# Editing a minibinder against a CatB-related O-acetyltransferase

The target is the CatB-related O-acetyltransferase from Vibrio breoganii.

Target sequence: MKSIGSFCSIAPHVIIAAGNHPTNFKSTSSILYNKKRGFISNNVDIPHQIAKVTIGNDVWIASNVIILPGVKISDGAIIAAGSVVNRDVPPYSIVAGVPAKVKKYRFDQNTIESLLQEKWWEWSDKKIKENIKFMYNHENFFKNDDK

Starting binder: MRFIRLDLRVYEGDGSAELEVYDFDDDKVIEKIKRKDEEEGRELLLQKLEEYSDEGININKRKR

Predicted starting complex, target first:
Amino acid sequence: MKSIGSFCSIAPHVIIAAGNHPTNFKSTSSILYNKKRGFISNNVDIPHQIAKVTIGNDVWIASNVIILPGVKISDGAIIAAGSVVNRDVPPYSIVAGVPAKVKKYRFDQNTIESLLQEKWWEWSDKKIKENIKFMYNHENFFKNDDK
Amino acid sequence: MRFIRLDLRVYEGDGSAELEVYDFDDDKVIEKIKRKDEEEGRELLLQKLEEYSDEGININKRKR
Repeated sequence: MKSIGSFCSIAPHVIIAAGNHPTNFKSTSSILYNKKRGFISNNVDIPHQIAKVTIGNDVWIASNVIILPGVKISDGAIIAAGSVVNRDVPPYSIVAGVPAKVKKYRFDQNTIESLLQEKWWEWSDKKIKENIKFMYNHENFFKNDDK
Repeated sequence: MRFIRLDLRVYEGDGSAELEVYDFDDDKVIEKIKRKDEEEGRELLLQKLEEYSDEGININKRKR
């Protein structure tokens, strides 16, 4: 894994960048490239590609998710439990399944763009505390006060 | 299974980093580890994320 951002929540039993074997040899066994297996005298250089996973900010990854090598998970994404993620996950999307597909977005496009520009995860702790009401769902929370 | 927080703090004054591992269930800090710079701090964060992969994990990364 290359990086993970702030305010992420990772549930148990998440596997990130599970190792890959070459698929273009007549065997996927490491006997073809690791001399310690006892079939070759010298290690064979494999074009390295355990592509690294990048996880943004404010990402929630639910239980028993598998993230394949090279995937980028963008800010605000949610990965549903038991999913296998084999491609990049867009900002503020909810993905699920095997393979994972976008099921919906958390907000409309204008709100997503505003959140990505604001980057509240870069605010100081003081600014987050002072603006905590910005983080709630306005429609439901504030309407209850009018009753 | 436990719930832990991995909190990486990067100090702008000298560029050093500190990783705190906090256990929500016991309400205590399990580890505090210093590193010379942000890059080493980030590497430590990723190592601890793998080490605690059977637990529920919250991640914070903060400039100080």

All structures and effects on binding described here are computed predictions, not laboratory measurements.

## Leu49Val and Ile57Trp

In the starting binder, our first working design, helical Leu49 rests on target Met1, and Ile57 hydrogen-bonds to target Ile10, backbone to backbone. If Leu49Val and Ile57Trp are introduced, binding is predicted to weaken sharply. No reliable complex emerges, so we drop both. Valine shortens the helix's reach and tryptophan may crowd the strand pairing; either could be responsible.

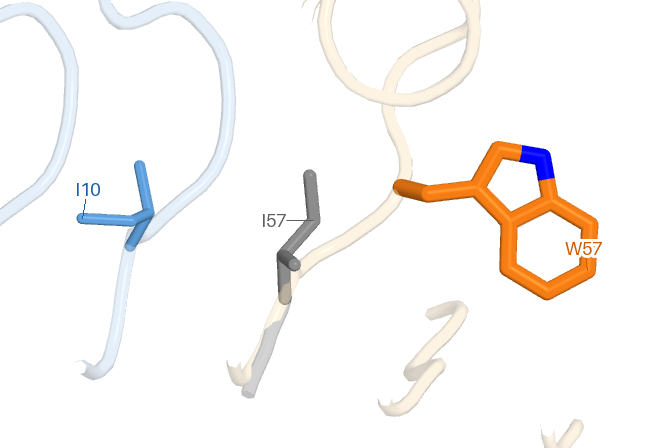
Ile57Trp near target Ile10, overlaid on the earlier pose, with the old side chain gray, the new one orange and target residues blue. Dashes in these pictures mark polar contacts in a single prediction; the text counts only contacts that most of the models share.

## Leu46Met, Ile57Leu and Asn58Pro

Binder Leu46 lies against target Met1, while Ile57 and Asn58 hydrogen-bond to target Ile10 and Ser9. This candidate's predicted grip is far looser than before, and its placement is uncertain. Proline is my suspect, since it lacks a backbone NH and distorts strands, but it is not tested alone.

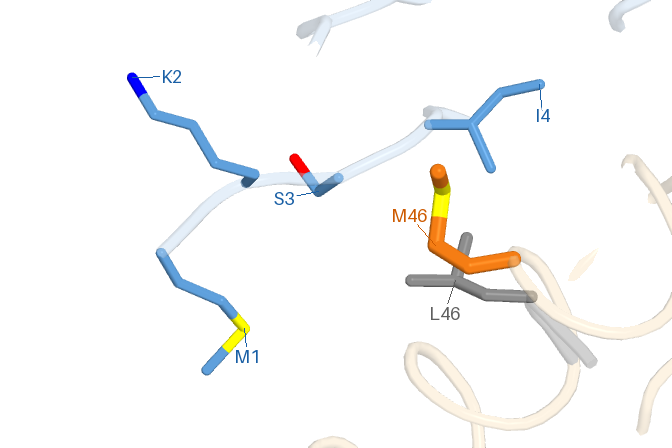
Leu46Met beside target Met1, Lys2, Ser3 and Ile4.

## Ser53Met, Asp54Thr and Arg62Glu

The binder's Ser53 and Asp54 both meet target His13. Its Arg62 covers target Phe7, hydrogen-bonds to the backbone of Trp121 and Trp123, and forms a salt bridge with Asp125. With all three edits in place, modelled binding falls steeply, leaving no trustworthy pose. Glutamate would plausibly be repelled by that aspartate and the backbone oxygens, though the loop edits may contribute.

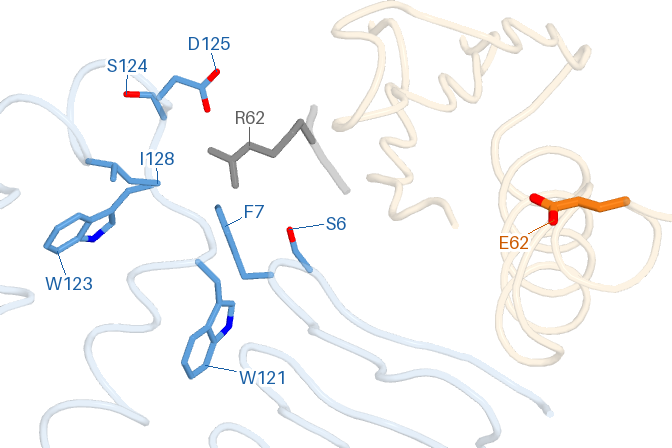
Arg62Glu, overlaid on the earlier pose, near target Phe7, Trp121, Trp123 and Asp125.

## Leu46Thr

Here only binder Leu46, which leans on target Met1, changes. If threonine is introduced, binding is expected to weaken, so leucine stays. Thr46 still reaches the methionine, but a polar, helix-disfavoring residue is probably a poorer partner for that greasy side chain.

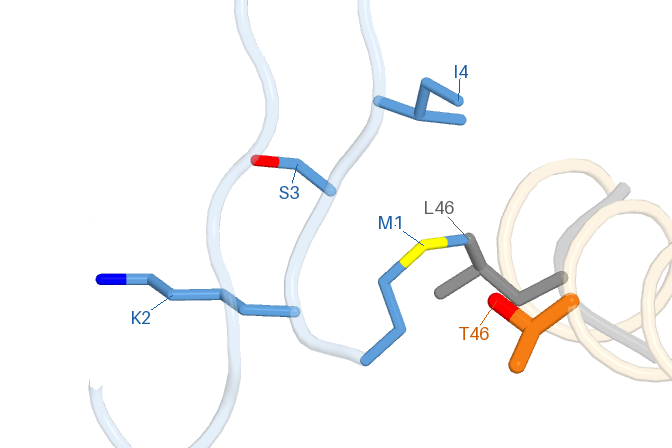
Leu46Thr with target residues Met1 through Ile4.

## Gly56Ile, Ile59Met and Lys61Asn

Along the binder's strand, Gly56 grazes target Ile10 and Pro12. Ile59 nestles against target Ile4 and Cys8 while pairing with the Phe7 and Cys8 backbone, and Lys61 runs along target Ile4, Gly5 and Ser6. The candidate's computed grip is much looser, with no dependable pose. Losing the strand-favoring branch of Ile59 is one possible cause among the three.

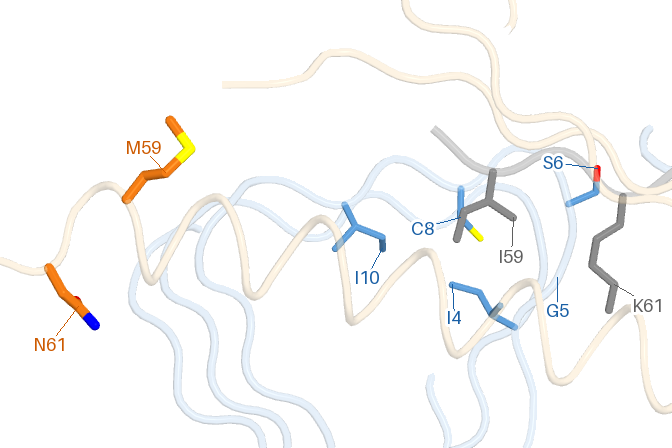
Ile59Met and Lys61Asn, overlaid on the earlier pose, near target Ile4, Gly5, Ser6 and Cys8.

## Asp54Phe and Lys61Asn

Binder Asp54 touches target His13, and Lys61 hydrogen-bonds to target Ile4 and Ser6 while lying across Gly5 and Ser6. With Asp54Phe and Lys61Asn in place, predicted binding falls. Phe54 still meets the histidine, and Asn61 keeps both hydrogen bonds but not the packing. Binder Arg62 picks up target Ser6 and loses its bond to Trp121. Those losses may matter, but I cannot assign them to one edit.

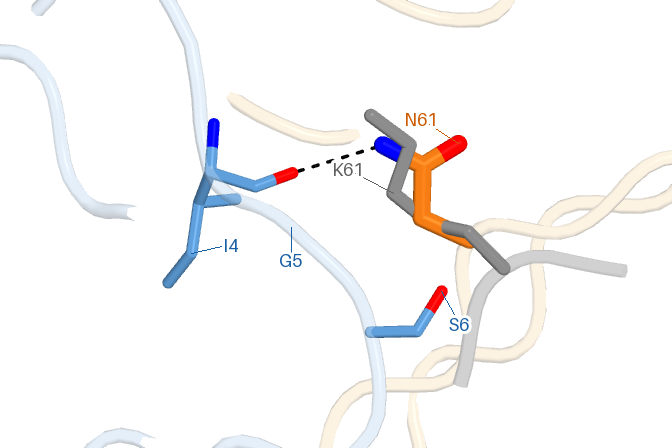
Lys61Asn alongside target Ile4, Gly5 and Ser6.

## Asp54Ser and Ile59Met

These edits replace the binder residues facing target His13 and the Ile4–Cys8 patch, respectively. If both are introduced, binding is predicted to weaken greatly. The model cannot settle on a complex. This second collapse involving Met59 hints that a flexible, unbranched chain suits the patch poorly.

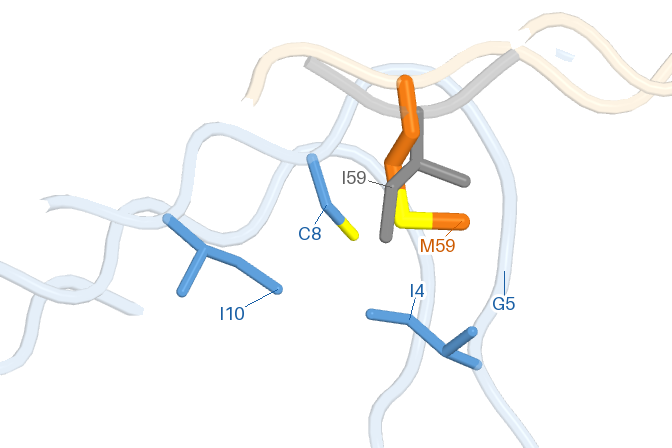
Ile59Met facing target Ile4, Cys8 and Ile10.

## Gly13Asp, Leu46Val and Lys61Ala

Binder Gly13 makes no lasting target contact, Leu46 sits on target Met1, and Lys61 spans target Ile4 to Ser6. The candidate's predicted grip is no tighter or looser than before, and we keep the starting design. Asp13 stays clear of the target, Val46 retains the methionine contact, and Ala61 keeps only the backbone bond to Ser6. Unless the edits offset each other, the lysine's charge looks dispensable.

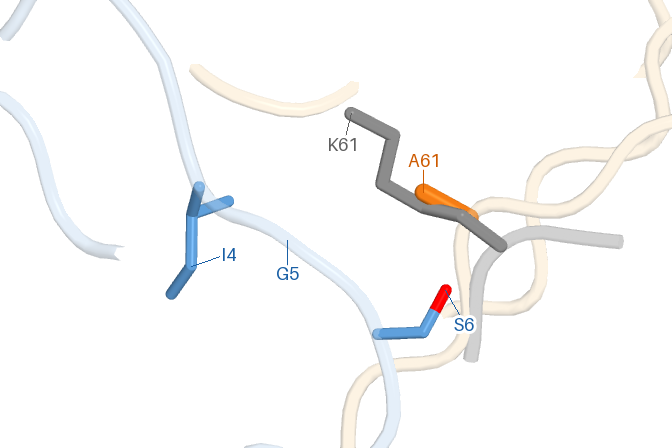
Lys61Ala next to target Ile4, Gly5 and Ser6.

## Leu45Ile

Leu45, on the binder's helix, only brushes target Ile4. With Leu45Ile in place, computed binding falls. The isoleucine is just as peripheral, and binder Leu49 even gains contact with target Ile4, so the contacts don't explain the decline. Perhaps the helix prefers leucine, which we retain.

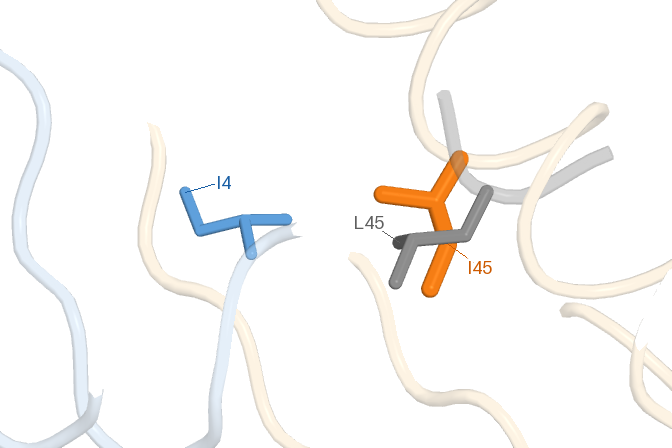
Leu45Ile and target Ile4.

## Asp54Gly and Gly56Trp

Binder Asp54 rests against target His13, while Gly56 hardly reaches target Ile10 and Pro12. If Asp54Gly and Gly56Trp are introduced, binding is expected to improve, and this candidate becomes the working design.

Trp56 covers target Ala11 and Pro12 and hydrogen-bonds to Ser9. Gly54 takes over the backbone bond to His13 from binder Ser53, while binder Leu49 and Ile59 gain contacts with target Ile4 and Ile10, respectively. An aromatic ring is a natural partner for proline, and glycine may let the loop adjust, but their contributions cannot be separated.

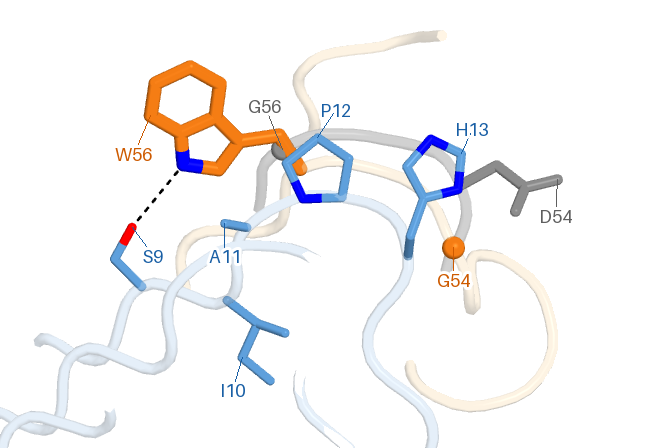
Gly56Trp and Asp54Gly along target Ser9, Ala11, Pro12 and His13.

## Glu55Asp and Ile59Leu

Binder Glu55 skims target Ile10 to Pro12, and Ile59 now contacts target Ile4, Cys8 and Ile10. This candidate's modelled grip is far looser than the working design's. Asp55 remains marginal, while Leu59 keeps the backbone pairing but loses Ile10. Binder Trp56 also gives up its bond to target Ser9. Since leucine is equally hydrophobic, side-chain shape may matter at 59.

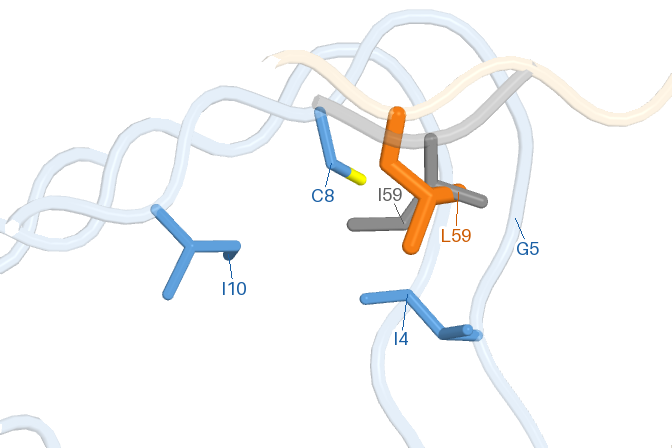
Ile59Leu among target Ile4, Cys8 and Ile10.

## Leu46Arg and Ile59Leu

In the working design, Leu46 lies on target Met1 and Ser3, and Ile59 on target Ile4, Cys8 and Ile10. With both edits in place, predicted binding falls heavily and no convincing pose remains. Leu59 is again suspect, although arginine also brings a positive charge to a largely nonpolar contact near target Lys2.

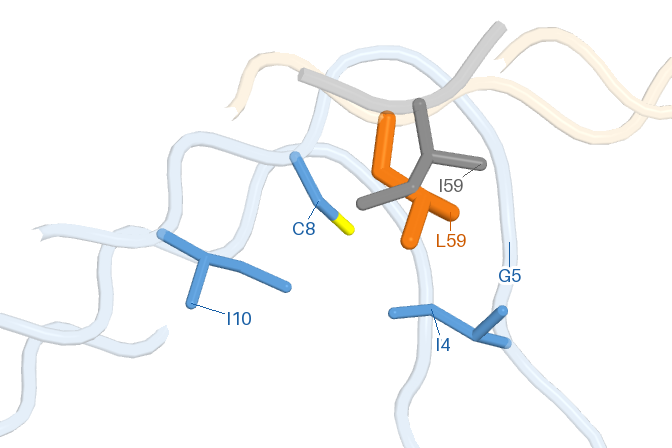
Ile59Leu with target Ile4, Gly5, Cys8 and Ile10.

## Leu46Lys, Glu55Asp and Lys61Arg

Binder Leu46 touches target Met1 and Ser3, Glu55 barely meets target Ile10 to Pro12, and Lys61 follows target Ile4 to Ser6. If these three edits are introduced, binding is predicted to weaken markedly. Lys46 hydrogen-bonds to the backbone of target Met1 and Lys2 but sits near the like charge of target Lys52. Asp55 stays peripheral, and Arg61 keeps only the Ser6 backbone bond. Repulsion and lost packing may outweigh the new bonds.

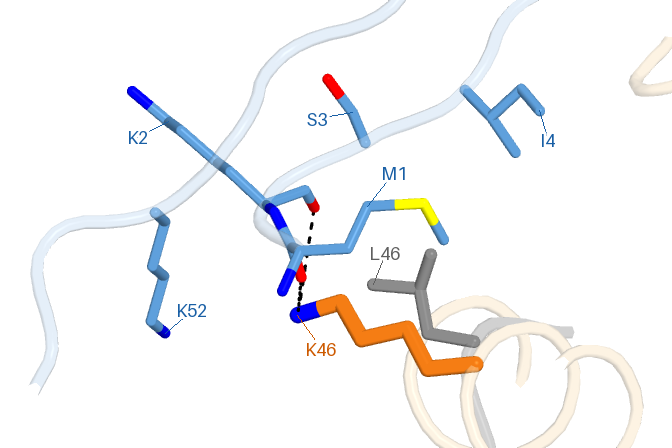
Leu46Lys near target Met1, Lys2 and Lys52.

## Leu49Met, Asn58Asp and Ile59Tyr

Binder Leu49 contacts target Met1 and Ile4, Asn58 hydrogen-bonds to target Ser9, and Ile59 sits on the Ile4–Cys8–Ile10 patch. The candidate's computed grip is much looser, and it cannot be placed with confidence. Tyrosine may be too bulky for the patch, though two other contacts change with it.

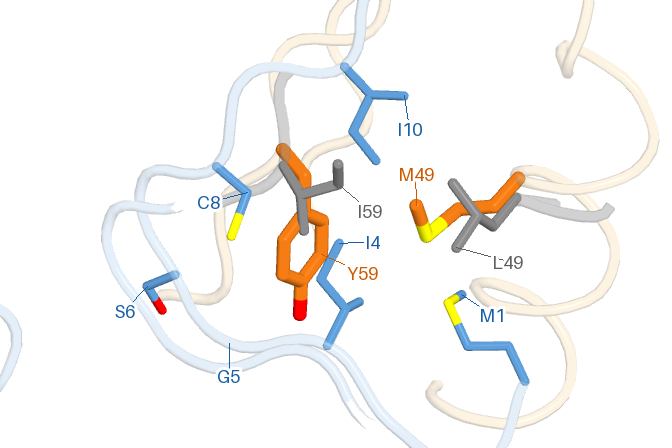
Ile59Tyr and Leu49Met near target Met1, Ile4, Cys8 and Ile10.

## Gly54Tyr, Ile59Tyr and Arg62His

Binder Gly54 bonds to the backbone of target His13, Ile59 occupies the nonpolar patch, and Arg62 links target Phe7, Trp121, Trp123 and Asp125. With these edits in place, modelled binding falls drastically, again without a credible pose. Besides any crowding by the tyrosines, a short, mostly neutral histidine is unlikely to replace arginine's salt bridge.

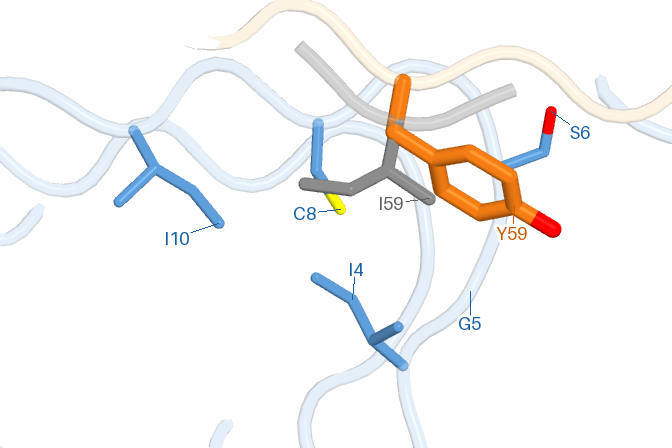
Ile59Tyr opposite target Ile4, Cys8 and Ile10.

## Met1Tyr and Leu49Ser

The binder's own Met1 touches target Pro12, while its Leu49 covers target Met1 and Ile4. If Met1Tyr and Leu49Ser are introduced, binding is expected to weaken substantially. Tyr1 keeps the proline contact, but Ser49 scarcely reaches the target's methionine, and binder Ile59 loses its packing against target Cys8 and Ile10. I suspect leucine helps hold this hydrophobic cluster together.

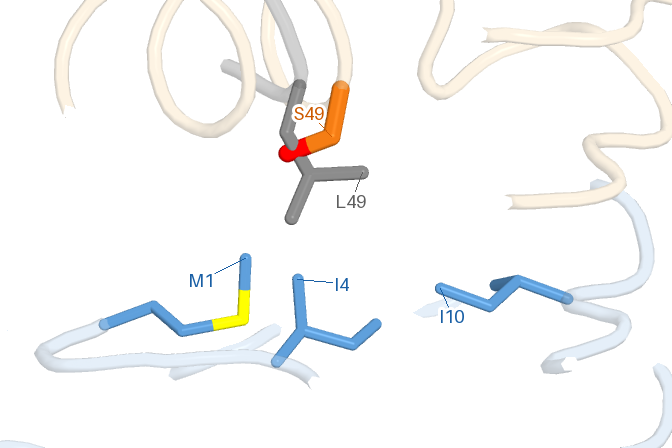
Leu49Ser near target Met1, Ile4 and Ile10.

## Met1Ala and Leu46Tyr

Binder Met1 lies against target Pro12, and Leu46 against target Met1 and Ser3. This candidate's predicted grip is looser than before. Ala1 nearly loses the proline, while Tyr46 spreads across target Met1 to Ile4. Binder Leu49 and Ile59 lose target Ile4 and Ile10, respectively, so the ring may gain its contacts at its neighbors' expense.

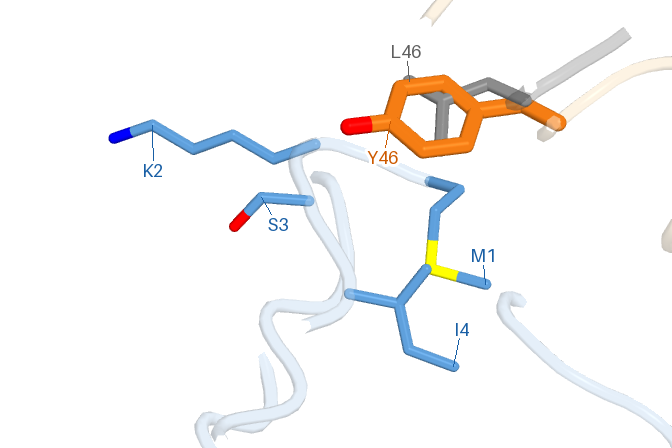
Leu46Tyr across target Met1, Lys2, Ser3 and Ile4.

## Lys61Ile

Binder Lys61 hydrogen-bonds to target Ile4 and Ser6 and rests on Gly5. With Lys61Ile in place, predicted binding rises, and the edit joins the working design. Ile61 gives up the Ile4 bond, keeps the backbone bond to Ser6, and lies snugly over both Gly5 and Ser6. A branched, strand-favoring hydrophobe probably covers this flat stretch better than lysine, while alanine, asparagine and arginine all failed to pack there.

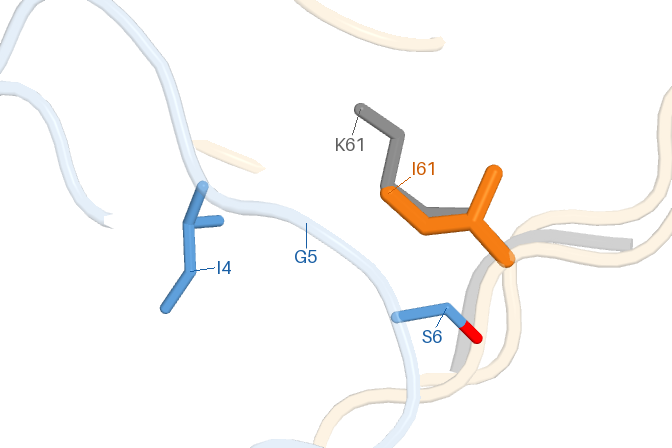
Lys61Ile over target Ile4, Gly5 and Ser6.

## Met1Pro, Glu55Asp and Asn60Leu

Binder Met1 now touches target Pro12 and His13, Glu55 skims target Ile10 to Pro12, and Asn60 grazes target Ser6 and Phe7. If all three edits are introduced, binding is predicted to improve, and we carry them forward.

Pro1 keeps the Pro12 contact, Asp55 remains marginal, and Leu60 settles against Phe7. That nonpolar pairing is the likeliest gain, though it is not isolated. Binder Ser53 recovers its bond to target His13, while the Trp56–Ser9 bond and Ile59–Ile10 contact disappear, so neither seems essential.

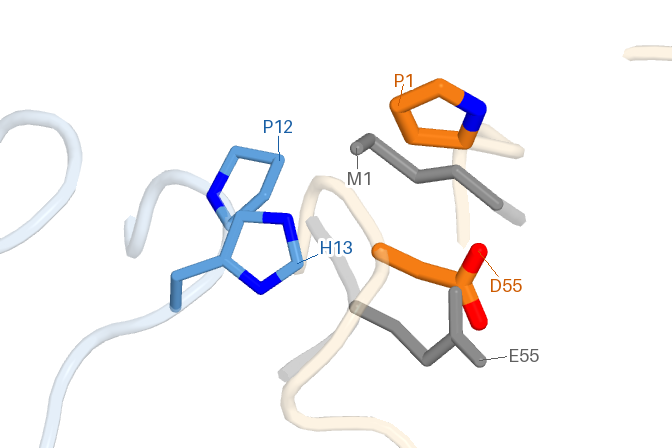
Met1Pro and Glu55Asp near target Pro12 and His13.

## What the target wants

The best design carries Met1Pro, Asp54Gly, Glu55Asp, Gly56Trp, Asn60Leu and Lys61Ile. It has a confidently modelled interface and is predicted to bind far better than the starting binder.

Final sequence: PRFIRLDLRVYEGDGSAELEVYDFDDDKVIEKIKRKDEEEGRELLLQKLEEYSGDWINILIRKR

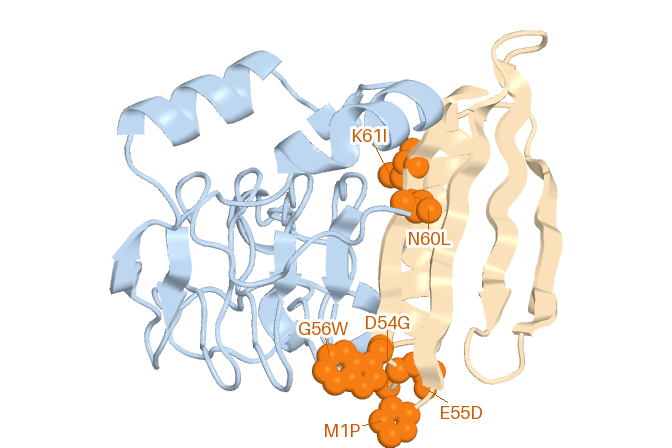
The final complex, with the target pale blue, the binder pale orange and the changed side chains as orange spheres.

The predictions favor a binder strand that pairs with the target's backbone from Ser6 to Ile10, through binder positions 57, 59 and 61. Its side chains should be largely hydrophobic: tryptophan at 56 over target Ala11 and Pro12, isoleucine at 59 against Ile4 and Cys8, leucine at 60 on Phe7, and isoleucine at 61 over Gly5 and Ser6. Every candidate replacing Ile59 fares far worse in the models, although each includes other edits.

At one end of the strand, the models favor binder Arg62, whose long, positive side chain reaches target Asp125 and the backbone of Trp121 and Trp123. At the other, the binder's loop bonds to target His13. On the binder's helix, medium-sized nonpolar residues at 46 and 49 suit target Met1 and Ile4, and Arg42 adds a bond to the Ile4 backbone.

The predictions argue against polar or positive residues at 46, a shorter side chain at 49, isoleucine at 45, proline within the pairing strand and loss of the charge at 62. Much of that evidence comes from combined edits, so the individual warnings remain tentative.